Student: A threonine just past the end of a helix sits at the centre of this site. The target is a DUF4333 domain-containing protein from Streptomyces, possibly a single domain of it, and the binder is a nanobody.

Target sequence: MTTRNGHTVSKDKLADTVAERLAATTGQAKPDITCPEALEGKADATTRCTLTAADGSTLGVTVTVSAVDGDNVDFDIKADDTPTPAS

Starting nanobody: QVQLQESGGGSVQAGGSLTLSCAASGYTNSTYLVGWFRQAPGKENEGVAAILTSIDYTTYADSVKGRFTISRDNAKDTVYLRMNSLKPEDTAIYYCASIRNLGRGPDEYDYWGQGTQVTVSS

Predicted structure:
């Protein structure tokens, strides 16, 4: 993920990046990730995104900027303990 | 301390089935990702399937899609890999691994089991 001098990562770019990280971690296809807000490209900045499973249930994930190196931003991604059933 | 223990490996003829189990201990009611990996002789370790423990988010390598099914039983803290239509190419040591921080990547899993051998003969 890249950003410039503390610029905000847009919500759509963030969602795509989170999906790419999960895909890299699993070695598989990108999951369905939605992020309602942009995230500041600054260490310790945090936001909430949502993973949606095929059955429509959702799981919140907390995305925290773990490192910034020039334009590159790295993330910690931790899932909530309890999902929300499909409505 | 988190510990992972695989079981269910063995020898089977091509076309057969096996189910692997990955029993976890030491986790407290947390969501984590469990991945199955395999390493055949002379090959790099490769991801096979993965599942989140709190939601049915599942993934599969293209080489096993339609043949392997990953599932979970949270009452037993156990993840399963049901392997059907096995091929000689599936012969490998299979490892389960878990990771809490999903942003770290495939080389950064926190805990690994000891491995269980699967051998598929022609």
């Amino acid at each position: 993920m890249t950003t410039r001098n503390g610029h905000t990562v847009s919500k759509d770019k963030l969602a795509d990046t989170v999906a790419e990280r999960l895909a890299a971690t699993t070695g598989q296809a990108k999951p369905d990730i939605t992020c309602p807000e942009a995230l500041e490209g600054k260490a310790d900045a945090t936001t909430r995104c949502t993973l949606t499973a095929a059955d429509g249930s959702t799981l919140g994930v907390t995305v925290t900027v773990s490192a910034v190196d020039g334009d590159n931003v790295d993330f910690d991604i931790k899932a909530d303990d309890t999902p929300t059933p499909a409505s | 301390q988190v510990q992972l223990q695989e079981s269910g490996g063995g020898s089977v003829q091509a076309g057969g089935s096996l189910t692997l189990s990955c029993a976890a201990s030491g986790y407290t009611n947390s969501t984590y990702l469990v991945g199955w990996f395999r390493q055949a002789p002379g090959k790099e370790n490769e991801g096979v399937a993965a599942i989140l423990t709190s939601i049915d988010y599942t993934t599969y390598a293209d080489s096993v899609k339609g043949r392997f099914t990953i599932s979970r039983d949270n009452a037993k803290d156990t993840v399963y890999l049901r392997m059907n239509s096995l091929k000689p190419e599936d012969t490998a040591i299979y490892y389960c691994a878990s990771i809490r921080n999903l942003g770290r990547g495939p080389d950064e899993y926190d805990y690994w089991g000891q491995g269980t051998q699967v051998t598929v003969s022609s």

How do they meet, numbering each chain sequentially?

Tutor: Every structure and effect here is a prediction, with no binding measurement behind it. That threonine is target T25, and the binder's CDR3 loop gathers around it while also pairing with the strand at target I77. CDR2 covers a hydrophobic patch around target L51 and L59, and CDR1 reaches target A79 to D81.

Student: What do the binder mutations S54→T and R100→Y do together? S54 grazes target L59, D80, D81 and P83, and R100 hydrogen-bonds to the backbone of target A79.

Tutor: Computed binding goes up, so this mutant becomes the current lead. T54 keeps the same light contacts, while Y100 gives up the hydrogen bond and brushes target I77 and K78. These contacts don't explain the gain.

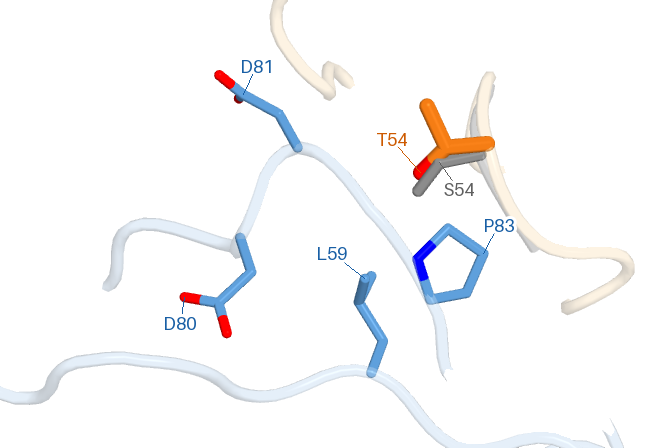
S54→T beside target L59, D80, D81 and P83, with the old side chain gray, the new one orange and target residues blue. These views use one predicted model apiece and draw its polar contacts as dashes; a bond that most other predictions lack is treated as absent in the text.

Student: And Y57→M with G103→D? Y57 rests against target P31 and L51, and the backbone of G103 hydrogen-bonds to target R21.

Tutor: The pair is predicted to be very damaging. No reliable pose emerges, so there are no new contacts to read. Methionine may replace the flat ring poorly, or aspartate may crowd the CDR3 loop.

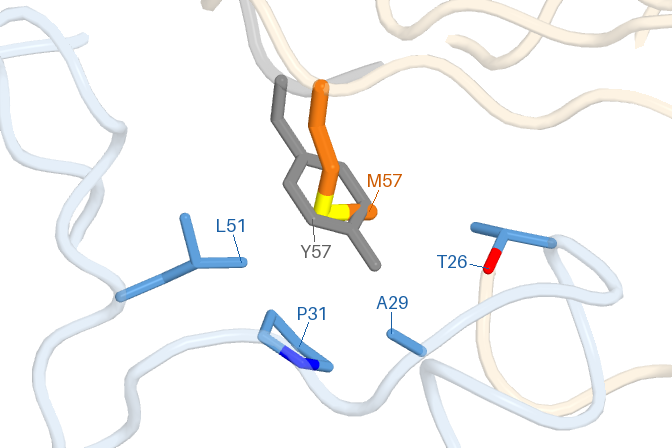
Y57→M with target T26, A29, P31 and L51.

Student: What about I55→Q with G103→Y? I55 nestles among target A53, S57, T58, L59 and P83, and G103 has its bond to target R21.

Tutor: This ranks far worse than the current lead, and its placement is uncertain. A polar amide probably suits isoleucine's largely nonpolar niche badly, though the bulky tyrosine could equally be responsible.

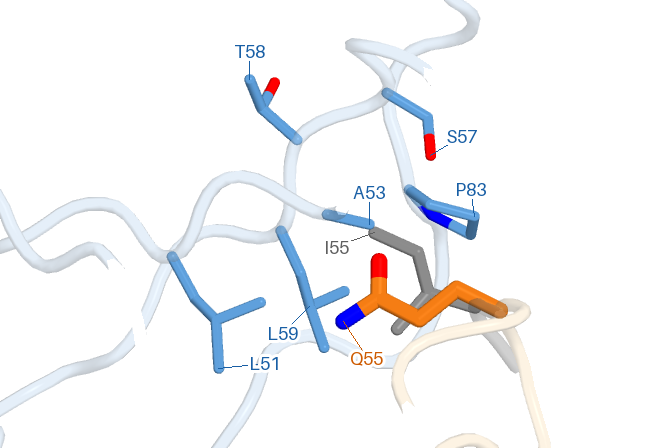
I55→Q laid onto the earlier pose, among target L51, A53, S57, T58, L59 and P83.

Student: Take D56→S and L102→Y. Binder D56 lies near the like-charged target D55. L102 contacts target L22 and I77, and its backbone bonds to target T25 and I77.

Tutor: Computed binding goes down sharply, leaving no dependable pose. Removing a charge repulsion should cost little, so I suspect that tyrosine fits the leucine's space poorly, but the mutations aren't separated.

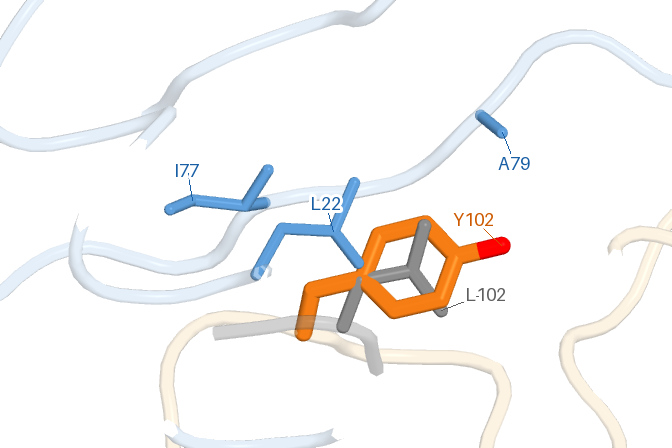
L102→Y beside target L22, I77 and A79.

Student: How do G103→Y and G105→H fare? These glycines use their backbones to bond to target R21 and T25, respectively.

Tutor: They are predicted to weaken binding greatly, and the nanobody can't be placed with confidence. Glycine permits tight turns and close approaches, and rings at these positions may prevent both.

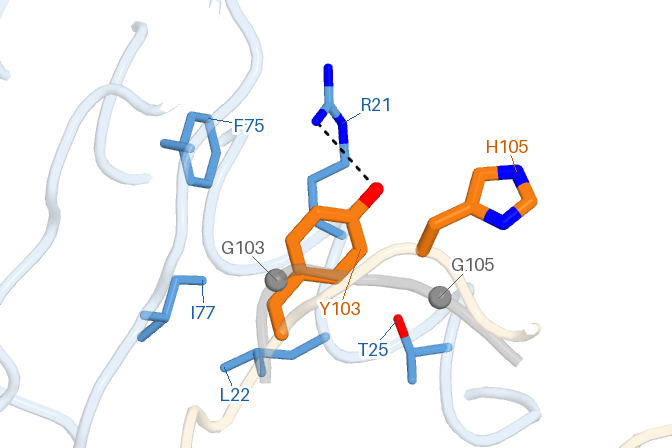
G103→Y and G105→H with target R21, L22, T25, F75 and I77.

Student: What happens with L52→A and Y109→N? L52 lightly touches target L51 and L59. Y109 leans on target T25 and hydrogen-bonds to its backbone.

Tutor: The mutant ranks worse. Neither new residue holds a steady contact, and the pose shifts: binder L33 and A50 leave target T26, while binder Y57 picks up target A53, T58 and L59. The shorter side chains probably no longer support the original orientation.

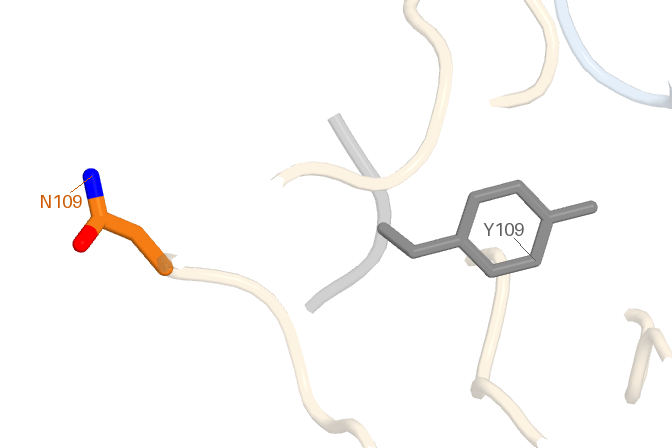
Y109→N, with the old binder laid onto the new pose.

Student: Consider D56→M with T59→N. D56 is the acid near target D55, and T59 sits against target Q28.

Tutor: That is predicted to be tolerated, ranking about level, and the current lead stays. M56 skims target A53, A54 and D55, and N59 still meets target Q28. A backbone bond to target T25 passes from binder G105 to R104. The repulsion seems a minor burden, unless the mutations offset each other.

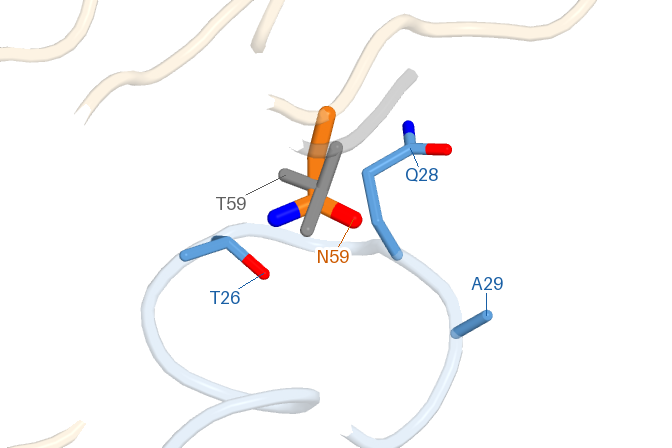
T59→N near target T26, Q28 and A29.

Student: Suppose L102→Y comes with G105→V. The leucine lies against target L22 and I77, and both old residues make backbone bonds to target T25.

Tutor: The combination is predicted to be very harmful. Y102 retains target L22 and I77 and adds A79, but V105 only grazes target R21, and neither keeps its bond to target T25. Extra bulk may push the loop off that threonine, so a new contact needn't mean a better fit.

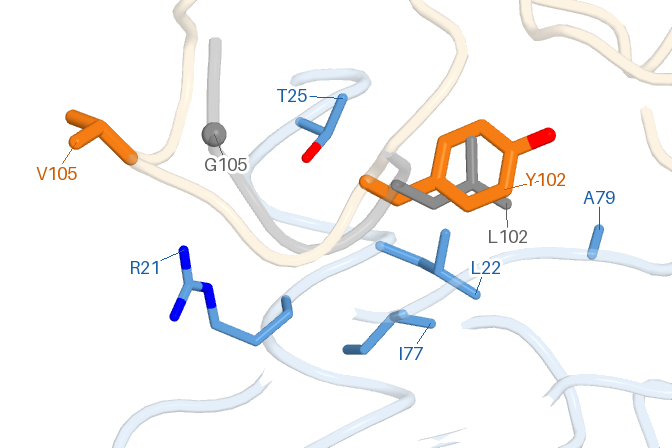
L102→Y and G105→V with target R21, L22, T25, I77 and A79.

Student: And G103→R with P106→Y? G103 bonds to target R21, while P106 rests on target A24.

Tutor: Computed binding falls a long way. R103 lies against target D76, and Y106 makes only faint contact with target A24 and T25. Binder N101, though unchanged, loses its hydrogen bonds to target D76 and I77. Arginine may displace this neighbour, and losing proline may loosen the loop.

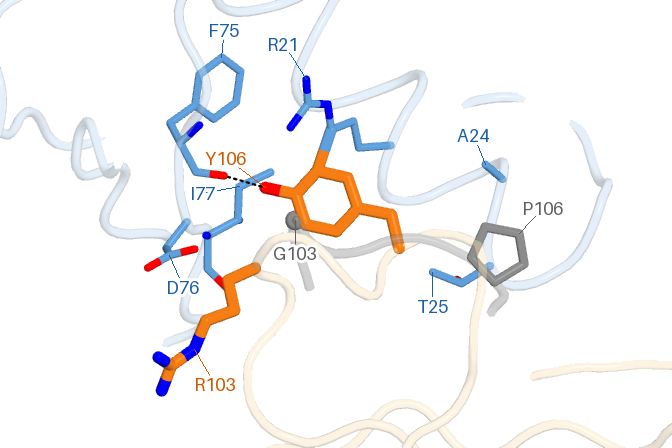
G103→R and P106→Y with target R21, A24, T25, D76 and I77.

Student: What of N29→S with G103→T? N29 just reaches target D81, and G103 is the glycine bonded to target R21.

Tutor: It ranks far worse, without a trustworthy pose. Since N29 is peripheral, the likelier cause is that branched threonine can't adopt the glycine's backbone shape.

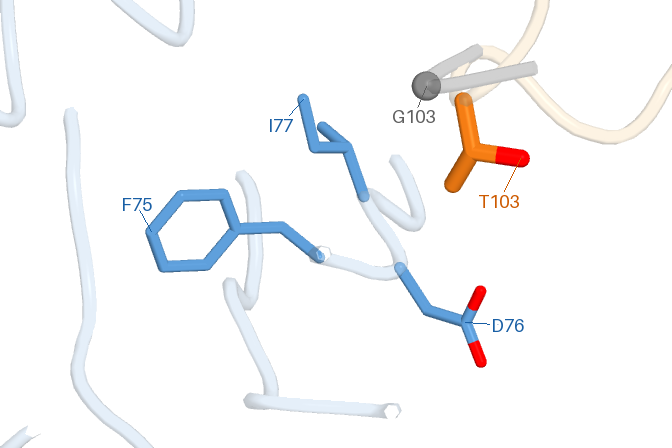
G103→T beside target F75, D76 and I77.

Student: How about T31→F and I55→T? T31 touches target A79 and hydrogen-bonds with D80 and D81 there. I55 fills the niche by target L59 and P83.

Tutor: Together they are predicted to weaken binding severely, and the complex is poorly defined. Phenylalanine has no hydroxyl to offer the target backbone, and threonine brings less nonpolar surface than isoleucine. Either loss could matter.

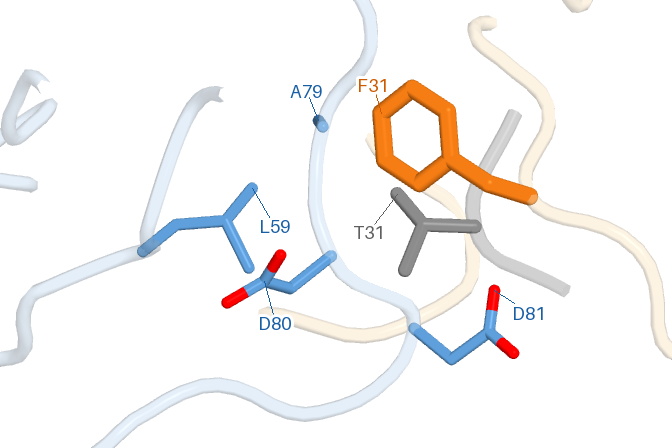
T31→F with target L59, A79, D80 and D81.

Student: What if T54→S restores the serine, alongside I55→N? T54 lightly contacts the target around D81, and I55 spans the patch from target A53 to P83.

Tutor: Computed binding goes down. S54 gains a hydrogen bond to the backbone of target D81, but N55 keeps only target P83 from the isoleucine's contacts. Lost hydrophobic packing would fit the glutamine and threonine mutants too, although the return to serine may contribute.

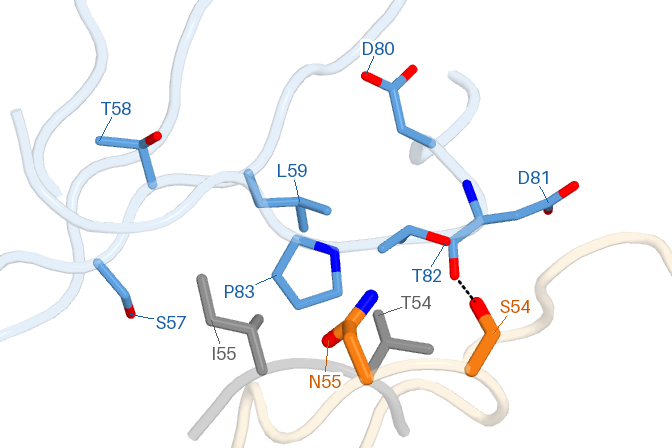
I55→N and T54→S with target S57, T58, L59, D81 and P83.

Student: Then G103→A and G105→D, at the glycines bonded to target R21 and T25?

Tutor: That mutant is predicted to be harmful. A103 keeps its backbone bond and touches target D76 and I77, and D105 forms a salt bridge with target R21, but binder I99 loses target T25. Loop strain may outweigh the gains. The drop is milder than with the larger residues at 103, as crowding would suggest.

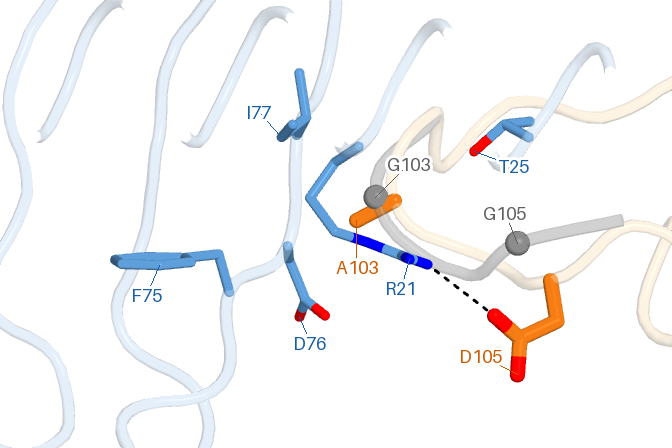
G103→A and G105→D with target R21, T25, F75, D76 and I77.

Student: How does L52→I with G105→R compare? L52 brushes target L51 and L59, and G105 has its backbone bond to target T25.

Tutor: It ranks worse than the current lead. I52 makes the same light contacts, and R105 swaps the backbone bond for a salt bridge with target D74. Either charge at 105 finds a partner without the mutant improving, which suggests that glycine's flexibility is worth more.

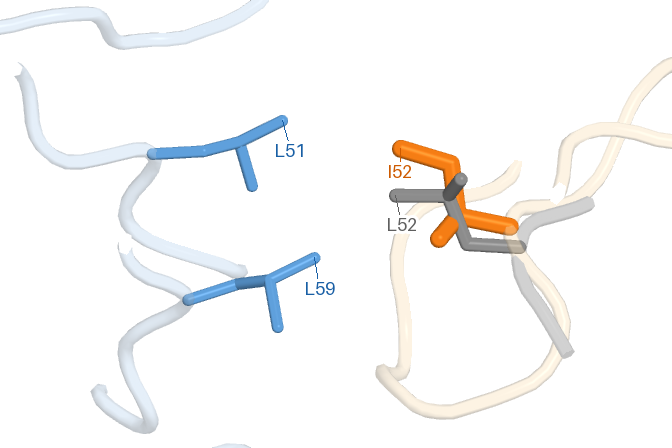
L52→I beside target L51 and L59.

Student: And S30→R with L33→H? S30 grazes target K78 and D81, and L33 sits against target T26.

Tutor: This is predicted to strengthen binding greatly, and it becomes the current lead. R30 merely brushes target D81, while H33 lies against target L22. Binder F37 and A50 now meet target T25, and binder I55 adds target L51. In exchange, A50 leaves target T26, and binder I99 and L102 lose their contacts with target T25. Histidine may reseat the nanobody around the helix end, but neither mutation appears alone, so the credit stays with the pair.

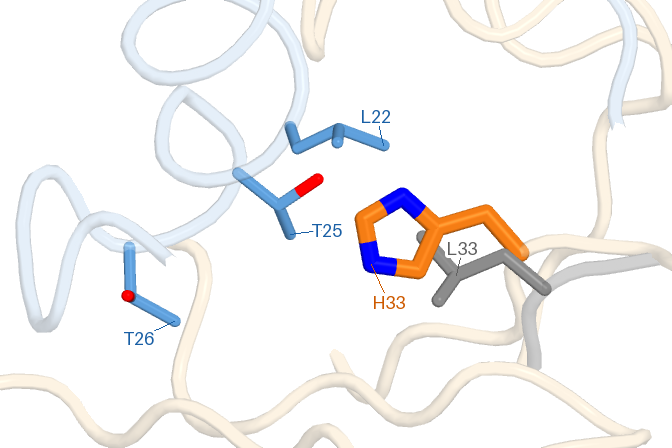
L33→H with target L22, T25 and T26.

Student: On that lead, what do N101→W and G103→R do? N101 hydrogen-bonds to target D76 and the backbone of target I77, and G103 still bonds to target R21.

Tutor: Computed binding drops steeply, and no clear pose remains. Tryptophan probably can't reproduce the small amide's hydrogen bonds, and arginine may again crowd the turn.

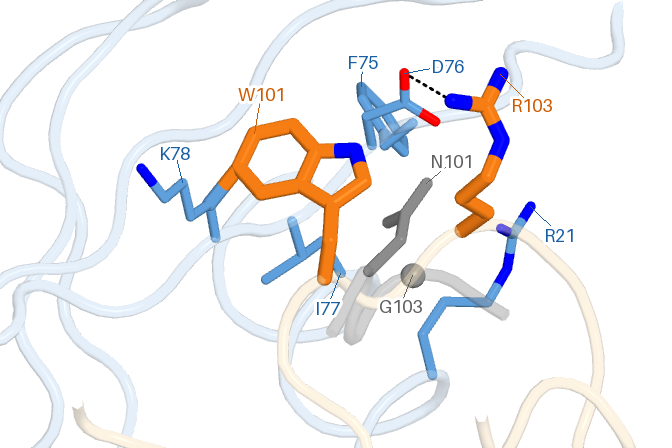
N101→W and G103→R with target R21, F75, D76, I77 and K78.

Student: What about L52→Y with Y57→K? L52 skims target L51 and L59. Y57 now contacts target L22 and P31 and bonds to the backbone of target A29.

Tutor: They are predicted to be highly damaging, with the binding geometry unresolved. Lysine would put a charge where a ring covers nonpolar surface, and tyrosine may be too large at 52.

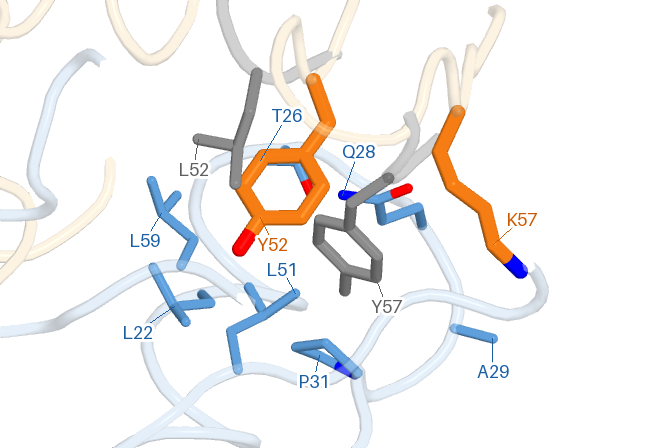
Y57→K and L52→Y with target L22, A29, P31, L51 and L59.

Student: And R30→I with T53→S? R30 only just touches target D81, and binder T53 has no lasting target contact.

Tutor: The mutant ranks far worse and has no reliable pose. The old contacts don't account for that, though these residues might help shape their loops.

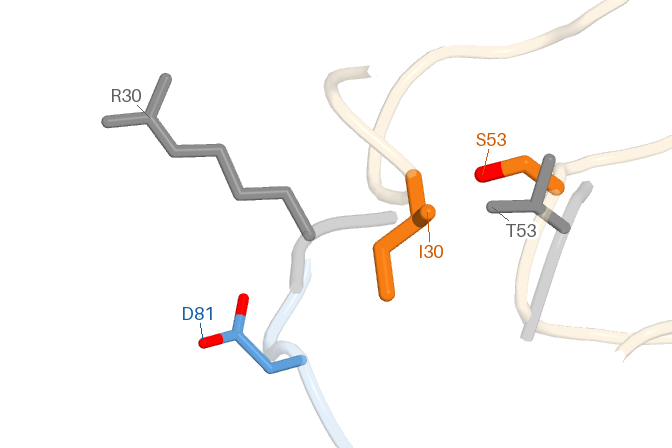
R30→I and T53→S laid onto the earlier pose, near target D81.

Student: Which design comes out best overall?

Tutor: The one carrying S30→R, L33→H, S54→T and R100→Y. It ranks far better than the start, and its interface is predicted with confidence.

Its sequence is: QVQLQESGGGSVQAGGSLTLSCAASGYTNRTYHVGWFRQAPGKENEGVAAILTTIDYTTYADSVKGRFTISRDNAKDTVYLRMNSLKPEDTAIYYCASIYNLGRGPDEYDYWGQGTQVTVSS

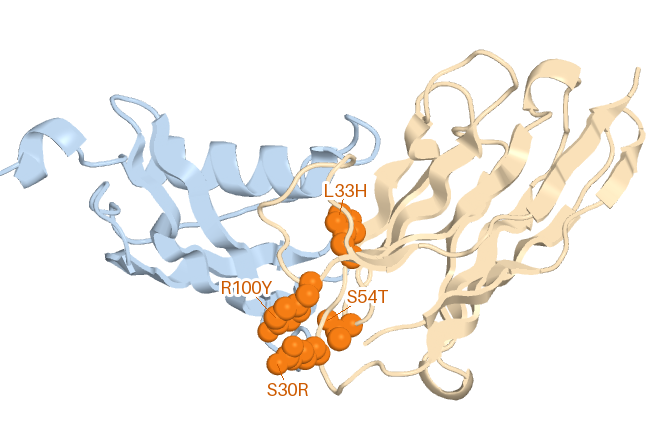
The whole final complex, with the target pale blue, the binder pale orange and side chains that differ from the start as orange spheres.

Student: So what does this target want from a binder?

Tutor: The predictions favor close packing around the helix end, with binder H33 on target L22 and binder F37, A50, P106 and Y109 around target T25. They favor hydrophobic I55 on the patch at target L59, aromatic Y57 against target P31, and a leucine at 102 between target L22 and I77. Small polar side chains supply hydrogen bonds, from binder T31 to target D80 and from binder N101 to target D76 and I77. R30, T54 and Y100 are worth keeping with their partner mutations, and binder positions 56 and 59 seem to allow some change.

Because the mutations come in pairs, each single position is an inference. Still, the predictions argue against polar residues at binder 55, rings at 31, 101 or 102, and losing the tyrosines at 57 and 109. Most consistently, they favor leaving G103 and G105 as glycines, even when a side chain offers a new salt bridge.